The target is a polyketide dehydratase from Actinomycetes, possibly a single domain of it.

Target sequence: MFLRSMFAVSAEMGALSGHLPERGLIPGVILPGSHTMQAFAQSGVLLYQLSSAPLADDEATLVGTVKSRFLAPVVPGDQVVLDVRADRHSGRTFAFSAGVTVAGRPVAAFRGAMSRVRLDPAGARPW

Starting minibinder sequence: DLSWLPGYYPSPSSRRAGIFAVAFYQALIESVEAQLKTETDEKERAILEKLLRILQREKRQFEIGLQ

This is the structural model for those sequences.
């Protein structure tokens, strides 16, 4: 099962990286890899829910692991395409991966896993 | 560096991540709505409609967390 998701990189997304720890990055020039990783995790949640029974009000999905390779920088004006696939769906656990491209060129690759969990009744949150 | 992920409670450092999450879901909602305007296969429409409901719910949860 596959999900293709995409987003356009705006100048504001680059400016949002201006609050990251200083690592030699120039704010507003390069999309932080953390945004692409977040898009991967969010896409995995969507793919999981497409292939699963609806979450109960006291359930959530938690992404537990992400392994990443960043292959090229992403800049404002780029359209980022994530091609997400289910690798394993076993009970309450879901493994998924993605190739990430800009104009057909690889910019990142991800592998991850998530779990369907019940929220702690004492600390449960809406979502 | 991964303490904030989808389905987790936002914090001040994760507020920017929550804003990105809402924008990401909104863009996908618009894409799915556009696809539904031209898709005529009932099986594909059912998948897109399910995806749309999931997107709207996920977006709403992040919006609540940003309040």
């Amino acid at each position: 099962m596959f999900l293709r998701s995409m987003f356009a990189v705006s100048a504001e997304m680059g400016a949002l990286s201006g609050h990251l720890p200083e690592r030699g990055l120039i704010p507003g020039v390069i999309l932080p890899g953390s945004h692409t990783m977040q898009a991967f995790a969010q896409s995995g949640v969507l793919l999981y829910q497409l292939s699963s029974a609806p979450l109960a009000d006291d359930e959530a999905t938690l992404v537990g692991t992400v392994k990443s390779r960043f292959l090229a920088p992403v800049v404002p004006g780029d359209q980022v395409v994530l091609d997400v696939r289910a690798d394993r769906h076993s009970g309450r656990t879901f493994a998924f991966s993605a190739g990430v491209t800009v104009a057909g060129r690889p910019v990142a690759a991800f592998r991850g896993a998530m779990s369907r969990v019940r929220l702690d009744p004492a600390g449960a949150r809406p979502w | 560096d991964l303490s904030w992920l989808p389905g987790y409670y936002p914090s001040p450092s994760s507020r920017r991540a929550g804003i990105f999450a809402v924008a990401f879901y909104q863009a996908l909602i618009e894409s799915v709505e556009a696809q539904l305007k031209t898709e005529t296969d009932e099986k594909e429409r059912a998948i897109l409609e399910k995806l749309l409901r999931i997107l709207q719910r996920e977006k709403r949860q992040f919006e609540i967390g940003l309040q």

All structures here are computed, and every effect on binding is predicted from them rather than measured.

## Variant 1: Glu58 to Ser

Checked in silico, Glu58 to Ser looks like a downgrade from the starting design, which serves as the reference. In the binder's second helix, Glu58 hydrogen-bonds to target Gln49. The shorter serine hardly reaches that partner, which probably explains the loss. The binder also shifts, bringing its Phe62 against target Gln42 and its Phe24 away from target Ser5.

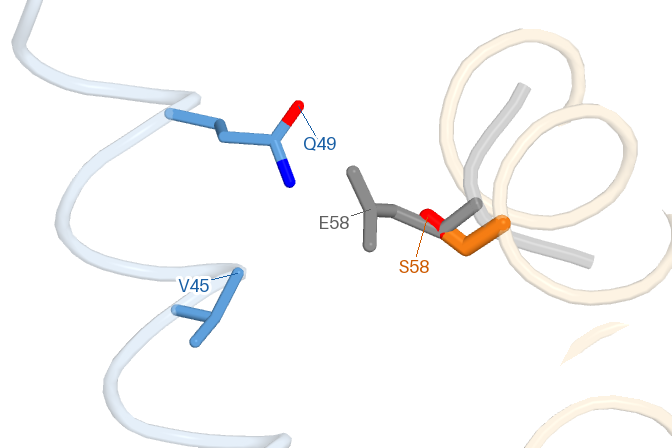
Glu58 to Ser, with the old side chain gray, the new one orange, and target Val45 and Gln49 blue. Here and below, any dashes link polar atoms that lie close in one sampled model; the text follows the consensus of the predictions, so the two can differ.

## Variant 2: Ala17 to Thr

With Ala17 to Thr, the binder is predicted to hold the target more loosely. This first-helix position keeps its backbone hydrogen bond to target Gln38, and threonine adds packing against the same residue. The contacts do not explain the decline.

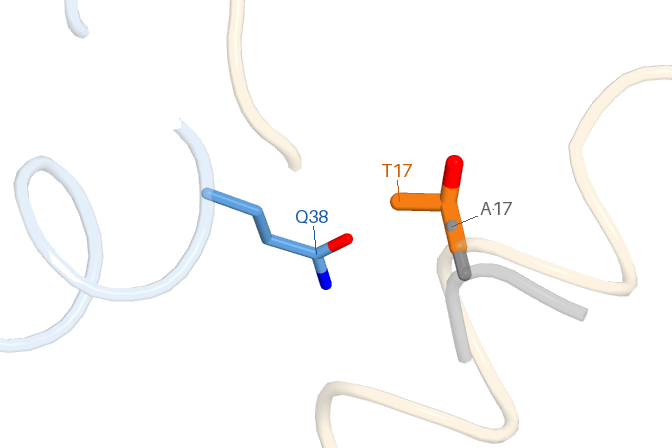
Ala17 to Thr beside target Gln38.

## Variant 3: Glu58 to Ile

The complex bearing Glu58 to Ile is likely far looser than the reference. Isoleucine's side chain cannot hydrogen-bond to target Gln49, and no reliable binding arrangement emerges. Together with serine, it suggests that this position needs both reach and polarity.

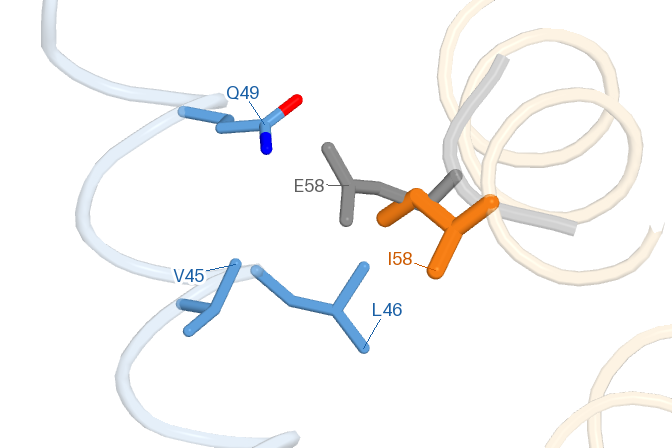
Glu58 to Ile with target Val45, Leu46 and Gln49.

## Variant 4: Phe24 to Leu

In silico, Phe24 to Leu looks like a severe downgrade. From the binder's first helix, Phe24 rests against target Ser5, Phe7, Ala39 and Gln42, bridging a strand and a helix. Leucine probably cannot span that surface, and the binder's placement becomes uncertain.

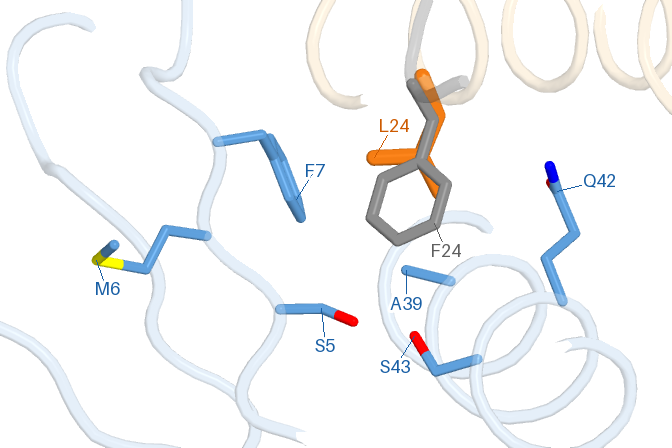
Phe24 to Leu among target Ser5, Phe7, Ala39 and Gln42.

## Variant 5: Arg16 to Gly

For Arg16 to Gly, the prediction is looser binding. Arginine only grazes target Leu16, as glycine does target His35, yet the binder moves and its Trp4 leaves target Gln38. Glycine's flexibility may unsettle the first helix, where it sits.

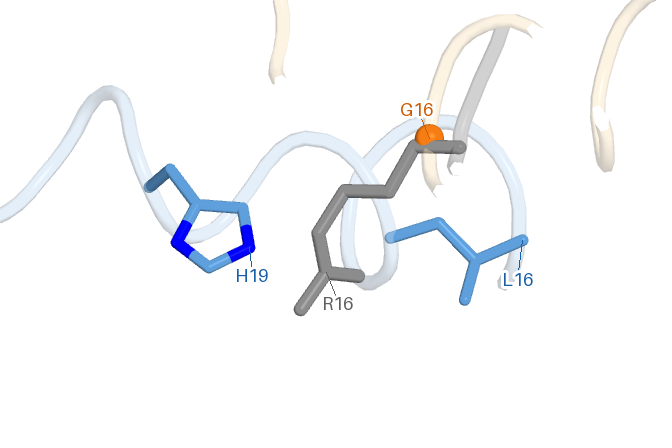
Arg16 to Gly near target Leu16 and His19.

## Variant 6: Phe20 to Leu

The complex with Phe20 to Leu is likely much looser than the reference. Phe20, in the binder's first helix, nestles among target Phe7, Met13, His35, Gln38 and Ala39. Leucine yields no dependable pose, suggesting that hydrophobicity alone cannot replace the broad, flat ring.

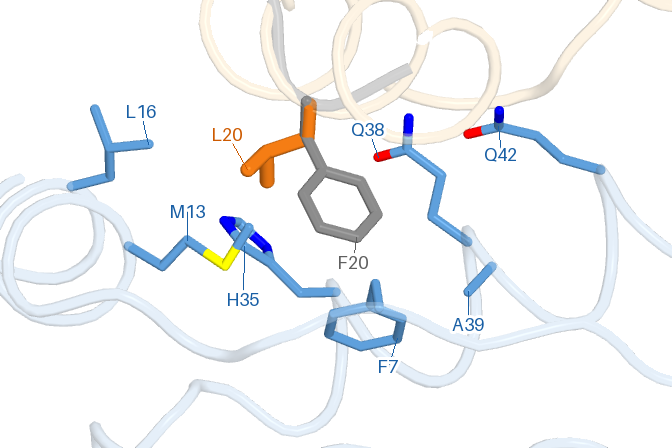
Phe20 to Leu, overlaid on the reference pose, with target Phe7, Met13, His35, Gln38 and Ala39.

## Variant 7: Tyr8 to Trp

Checked computationally, Tyr8 to Trp looks like a wash, and the reference stands. The binder's loop tyrosine lies against target Leu62, whereas tryptophan finds no lasting partner, and binder Trp4 loses target Gln38. Neither contact appears essential.

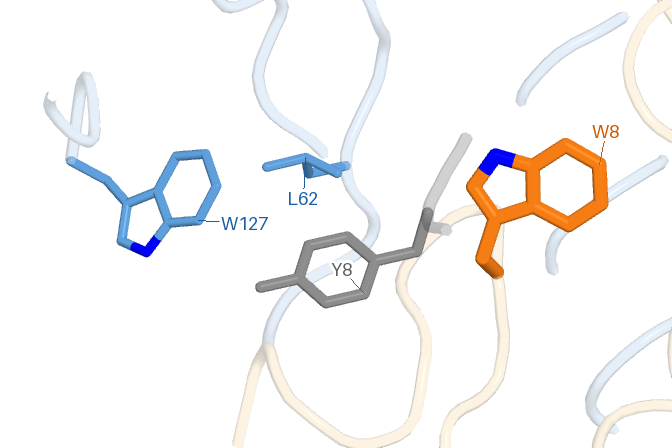
Tyr8 to Trp near target Leu62 and Trp127.

## Variant 8: Phe20 to His

With Phe20 to His, binding is expected to be far looser. The packing around target Phe7, Met13 and His35 gives way to an uncertain placement. Histidine is aromatic but smaller and more polar, so it probably suits this partly hydrophobic pocket poorly.

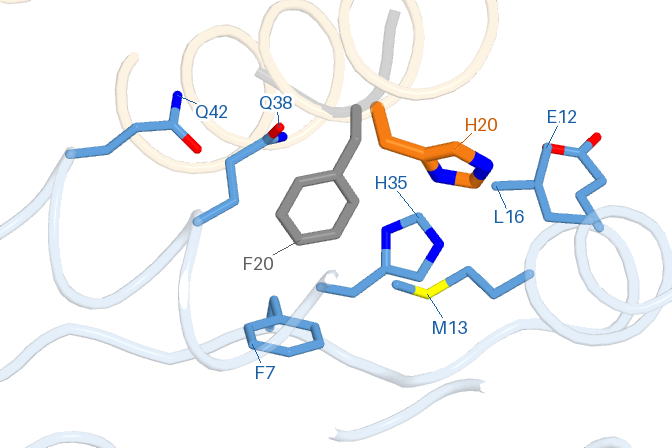
Phe20 to His among target Phe7, Met13, His35 and Gln38.

## Variant 9: Phe24 to Met

The binder bearing Phe24 to Met likely forms a much looser complex. No trustworthy arrangement replaces the ring's contacts with target Phe7 and its neighbours. Methionine is hydrophobic but flexible, and may lack the rigid face this patch favors.

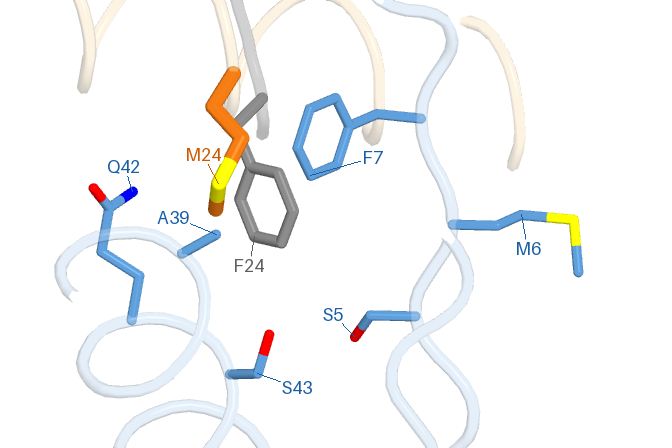
Phe24 to Met among target Ser5, Phe7, Ala39 and Gln42.

## Variant 10: Phe20 to Ile

As modelled, Phe20 to Ile looks like a major downgrade. Phenylalanine reaches from target Phe7 to His35, while the isoleucine variant cannot be placed with confidence. Isoleucine holds its bulk near the backbone and would probably underfill the pocket.

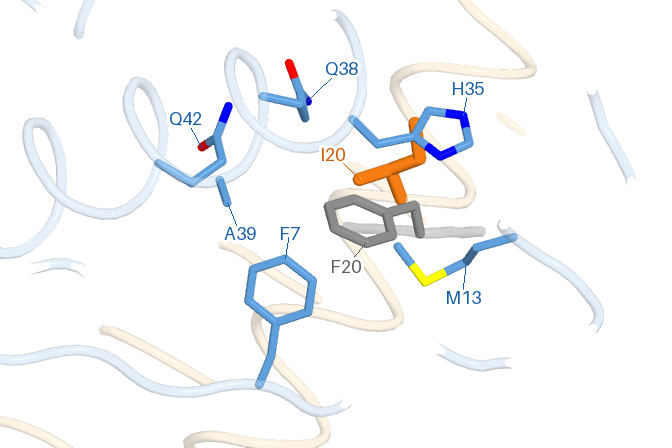
Phe20 to Ile among target Phe7, Met13, His35, Gln38 and Ala39.

## Variant 11: Leu28 to Gln

With Leu28 to Gln, the binder is predicted to grip far more tightly, and this variant becomes the reference. Glutamine preserves this first-helix position's packing against target Ser5 and adds a hydrogen bond to the backbone of target Met6. A strand's backbone can offer polar groups that an amide satisfies and leucine cannot, the likely source of the gain. As the binder resettles, its Ala27 meets target Phe7 and its Trp4 leaves target Gln38.

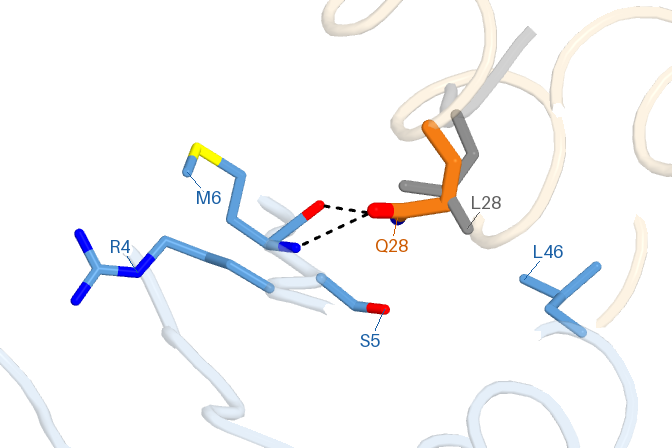
Leu28 to Gln with target Arg4, Ser5, Met6 and Leu46.

## Variant 12: Phe20 to Met

The complex bearing Phe20 to Met is likely far looser than the new reference. Of the ring's target partners, methionine keeps only His35. The pose changes, and binder Ala27 parts from target Phe7. A slender chain apparently cannot engage the whole pocket.

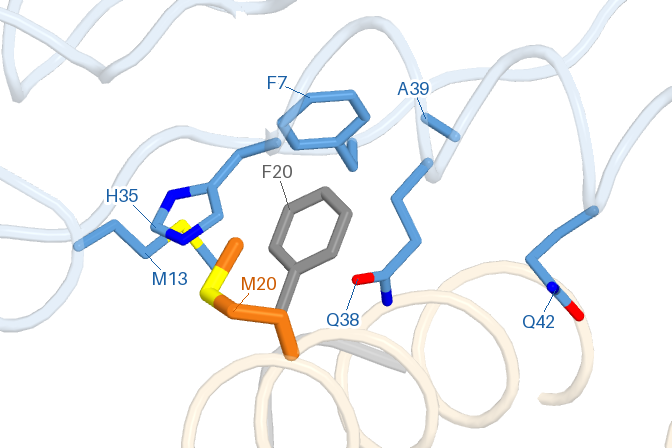
Phe20 to Met among target Phe7, Met13, His35, Gln38 and Ala39.

## Variant 13: Phe24 to Val

In silico, Phe24 to Val looks like a steep downgrade. The small valine merely brushes target Phe7, Met13, Ala39 and Gln42. In the shifted pose, binder Gln28 trades its Ser5 packing and Met6 backbone bond for a hydrogen bond to target Ser5. Binder Phe20 exchanges target Ala39 for Leu31, and binder Tyr8 meets target Arg125. The Phe24 ring thus seems to help position its neighbours.

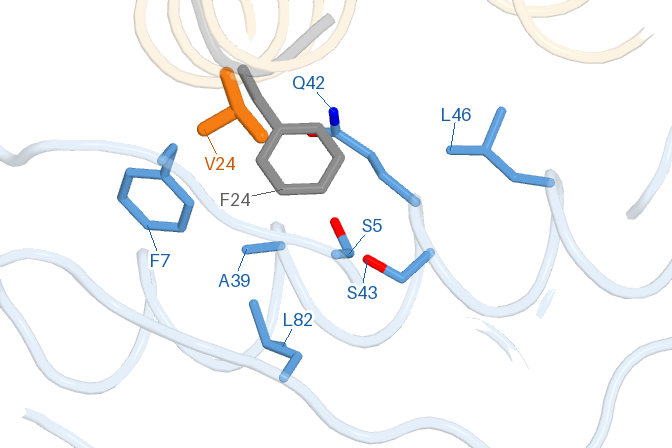
Phe24 to Val among target Ser5, Phe7, Ala39 and Gln42.

## Variant 14: Phe20 to Asp

For Phe20 to Asp, computed binding is much looser. No credible pose remains. Aspartate removes the ring from target Phe7 and Met13 and would bury a charge beside them, probably at a high cost in lost hydration.

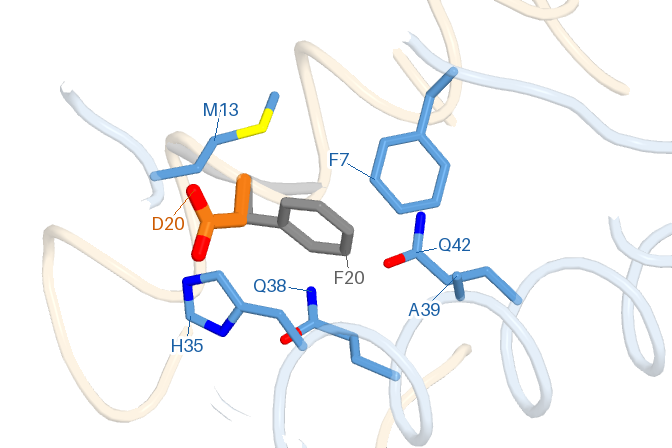
Phe20 to Asp, overlaid on the reference pose, with target Phe7, Met13, His35, Gln38 and Ala39.

## Variant 15: Ile54 to Trp

The complex with Ile54 to Trp is likely far looser than the reference. Ile54, in the binder's second helix, fits against target Gln49 and Leu50. With tryptophan the placement is unresolved, perhaps because the indole is too bulky for this meeting of helices.

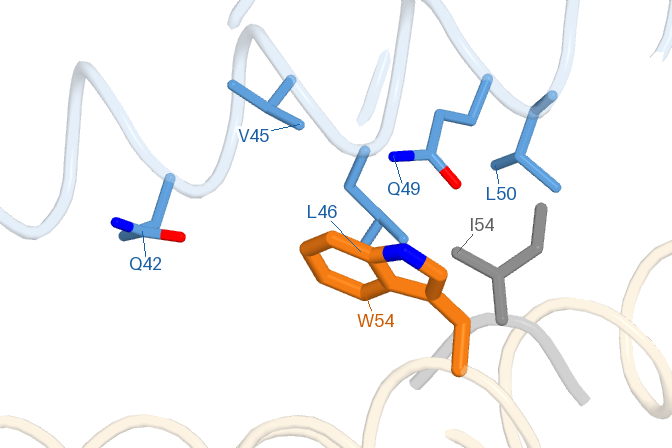
Ile54 to Trp with target Val45, Leu46, Gln49 and Leu50.

## Variant 16: Phe62 to Asp

Checked in silico, Phe62 to Asp looks like an upgrade, and it joins Gln28 in the reference. This second-helix phenylalanine has no consistent target contact, and aspartate only skims target Gln42. The contacts explain little, though a charged group may suit the position better than an unused hydrophobic ring.

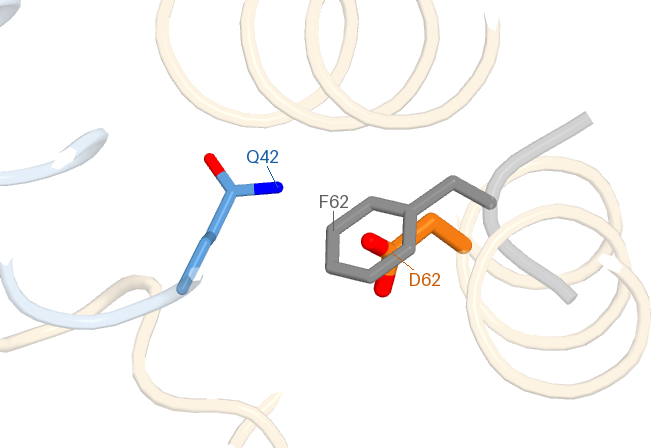
Phe62 to Asp near target Gln42.

## Variant 17: Gln61 to Val

With Gln61 to Val, predicted binding is tighter, and the edit is carried forward. Neither side chain steadily touches the target from this second-helix position, so the benefit is probably indirect. The binder shifts: its Leu2 meets target Met37, its Arg57 meets target Leu55, and its Trp4 forms a backbone-to-backbone hydrogen bond with target Val63. These may outweigh the lost backbone bond between binder Ala17 and target Gln38.

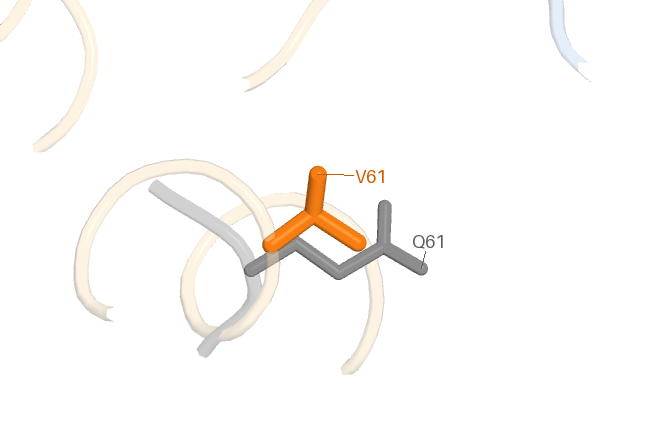
Gln61 to Val, with no target residue close enough to be drawn.

## Variant 18: Tyr25 to Asn

The binder bearing Tyr25 to Asn likely forms a much looser complex than the reference. The first-helix tyrosine lies across target Gln42 and Leu46, whereas asparagine scarcely reaches Gln42. The binder moves, its Leu2 losing target Met37 and its Trp4 losing target Ala41 and Gln42. The large ring may both cover the target helix and steady the pose that seats the binder's loop.

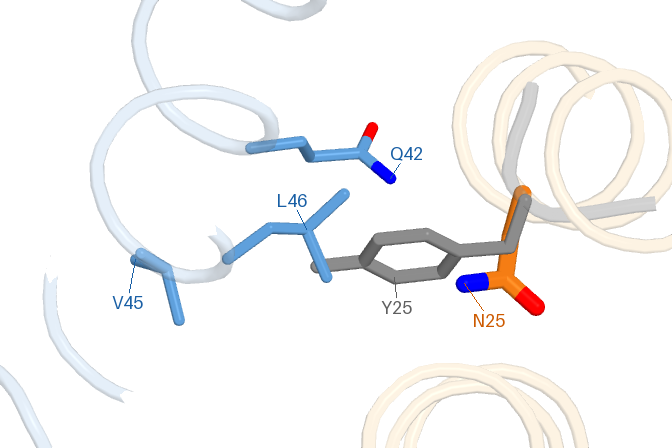
Tyr25 to Asn with target Gln42, Val45 and Leu46.

## What the target favors

The best design combines Leu28 to Gln, Phe62 to Asp and Gln61 to Val. It is predicted to bind far better than the start, with a confidently modelled interface.

Final sequence: DLSWLPGYYPSPSSRRAGIFAVAFYQAQIESVEAQLKTETDEKERAILEKLLRILQREKRVDEIGLQ

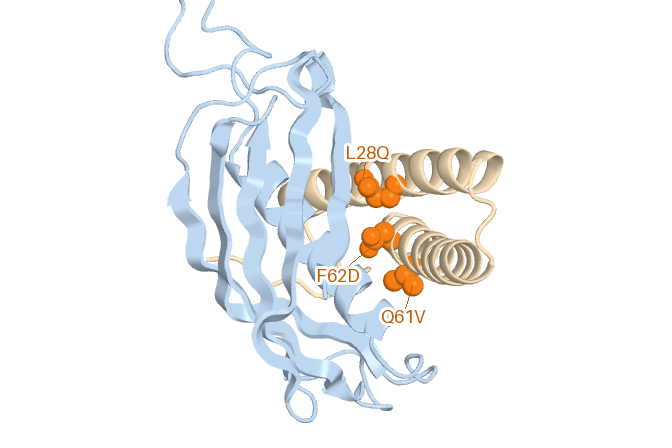
The final complex, with the target pale blue, the binder pale orange and side chains that differ from the start as orange spheres.

The predictions favor an aromatic core on the binder's first helix. Phe20 fills the pocket around target Phe7, Met13 and His35, Phe24 bridges target strand and helix, and Tyr25 covers target Gln42 and Leu46. Beside them, position 28 does better with an amide that reaches the target's Met6 backbone.

On the second helix, they favor a moderately sized hydrophobic residue, Ile54, against target Gln49 and Leu50, and a long polar one, Glu58, bonded to target Gln49. Binder Val61 and Asp62 are preferred despite little or no direct contact, while loop position 8 accepts tyrosine or tryptophan.

The predictions weigh most heavily against smaller or more polar replacements for the core rings, tryptophan at binder position 54 and isoleucine at 58. They also disfavor serine at 58, glycine at 16 and threonine at 17.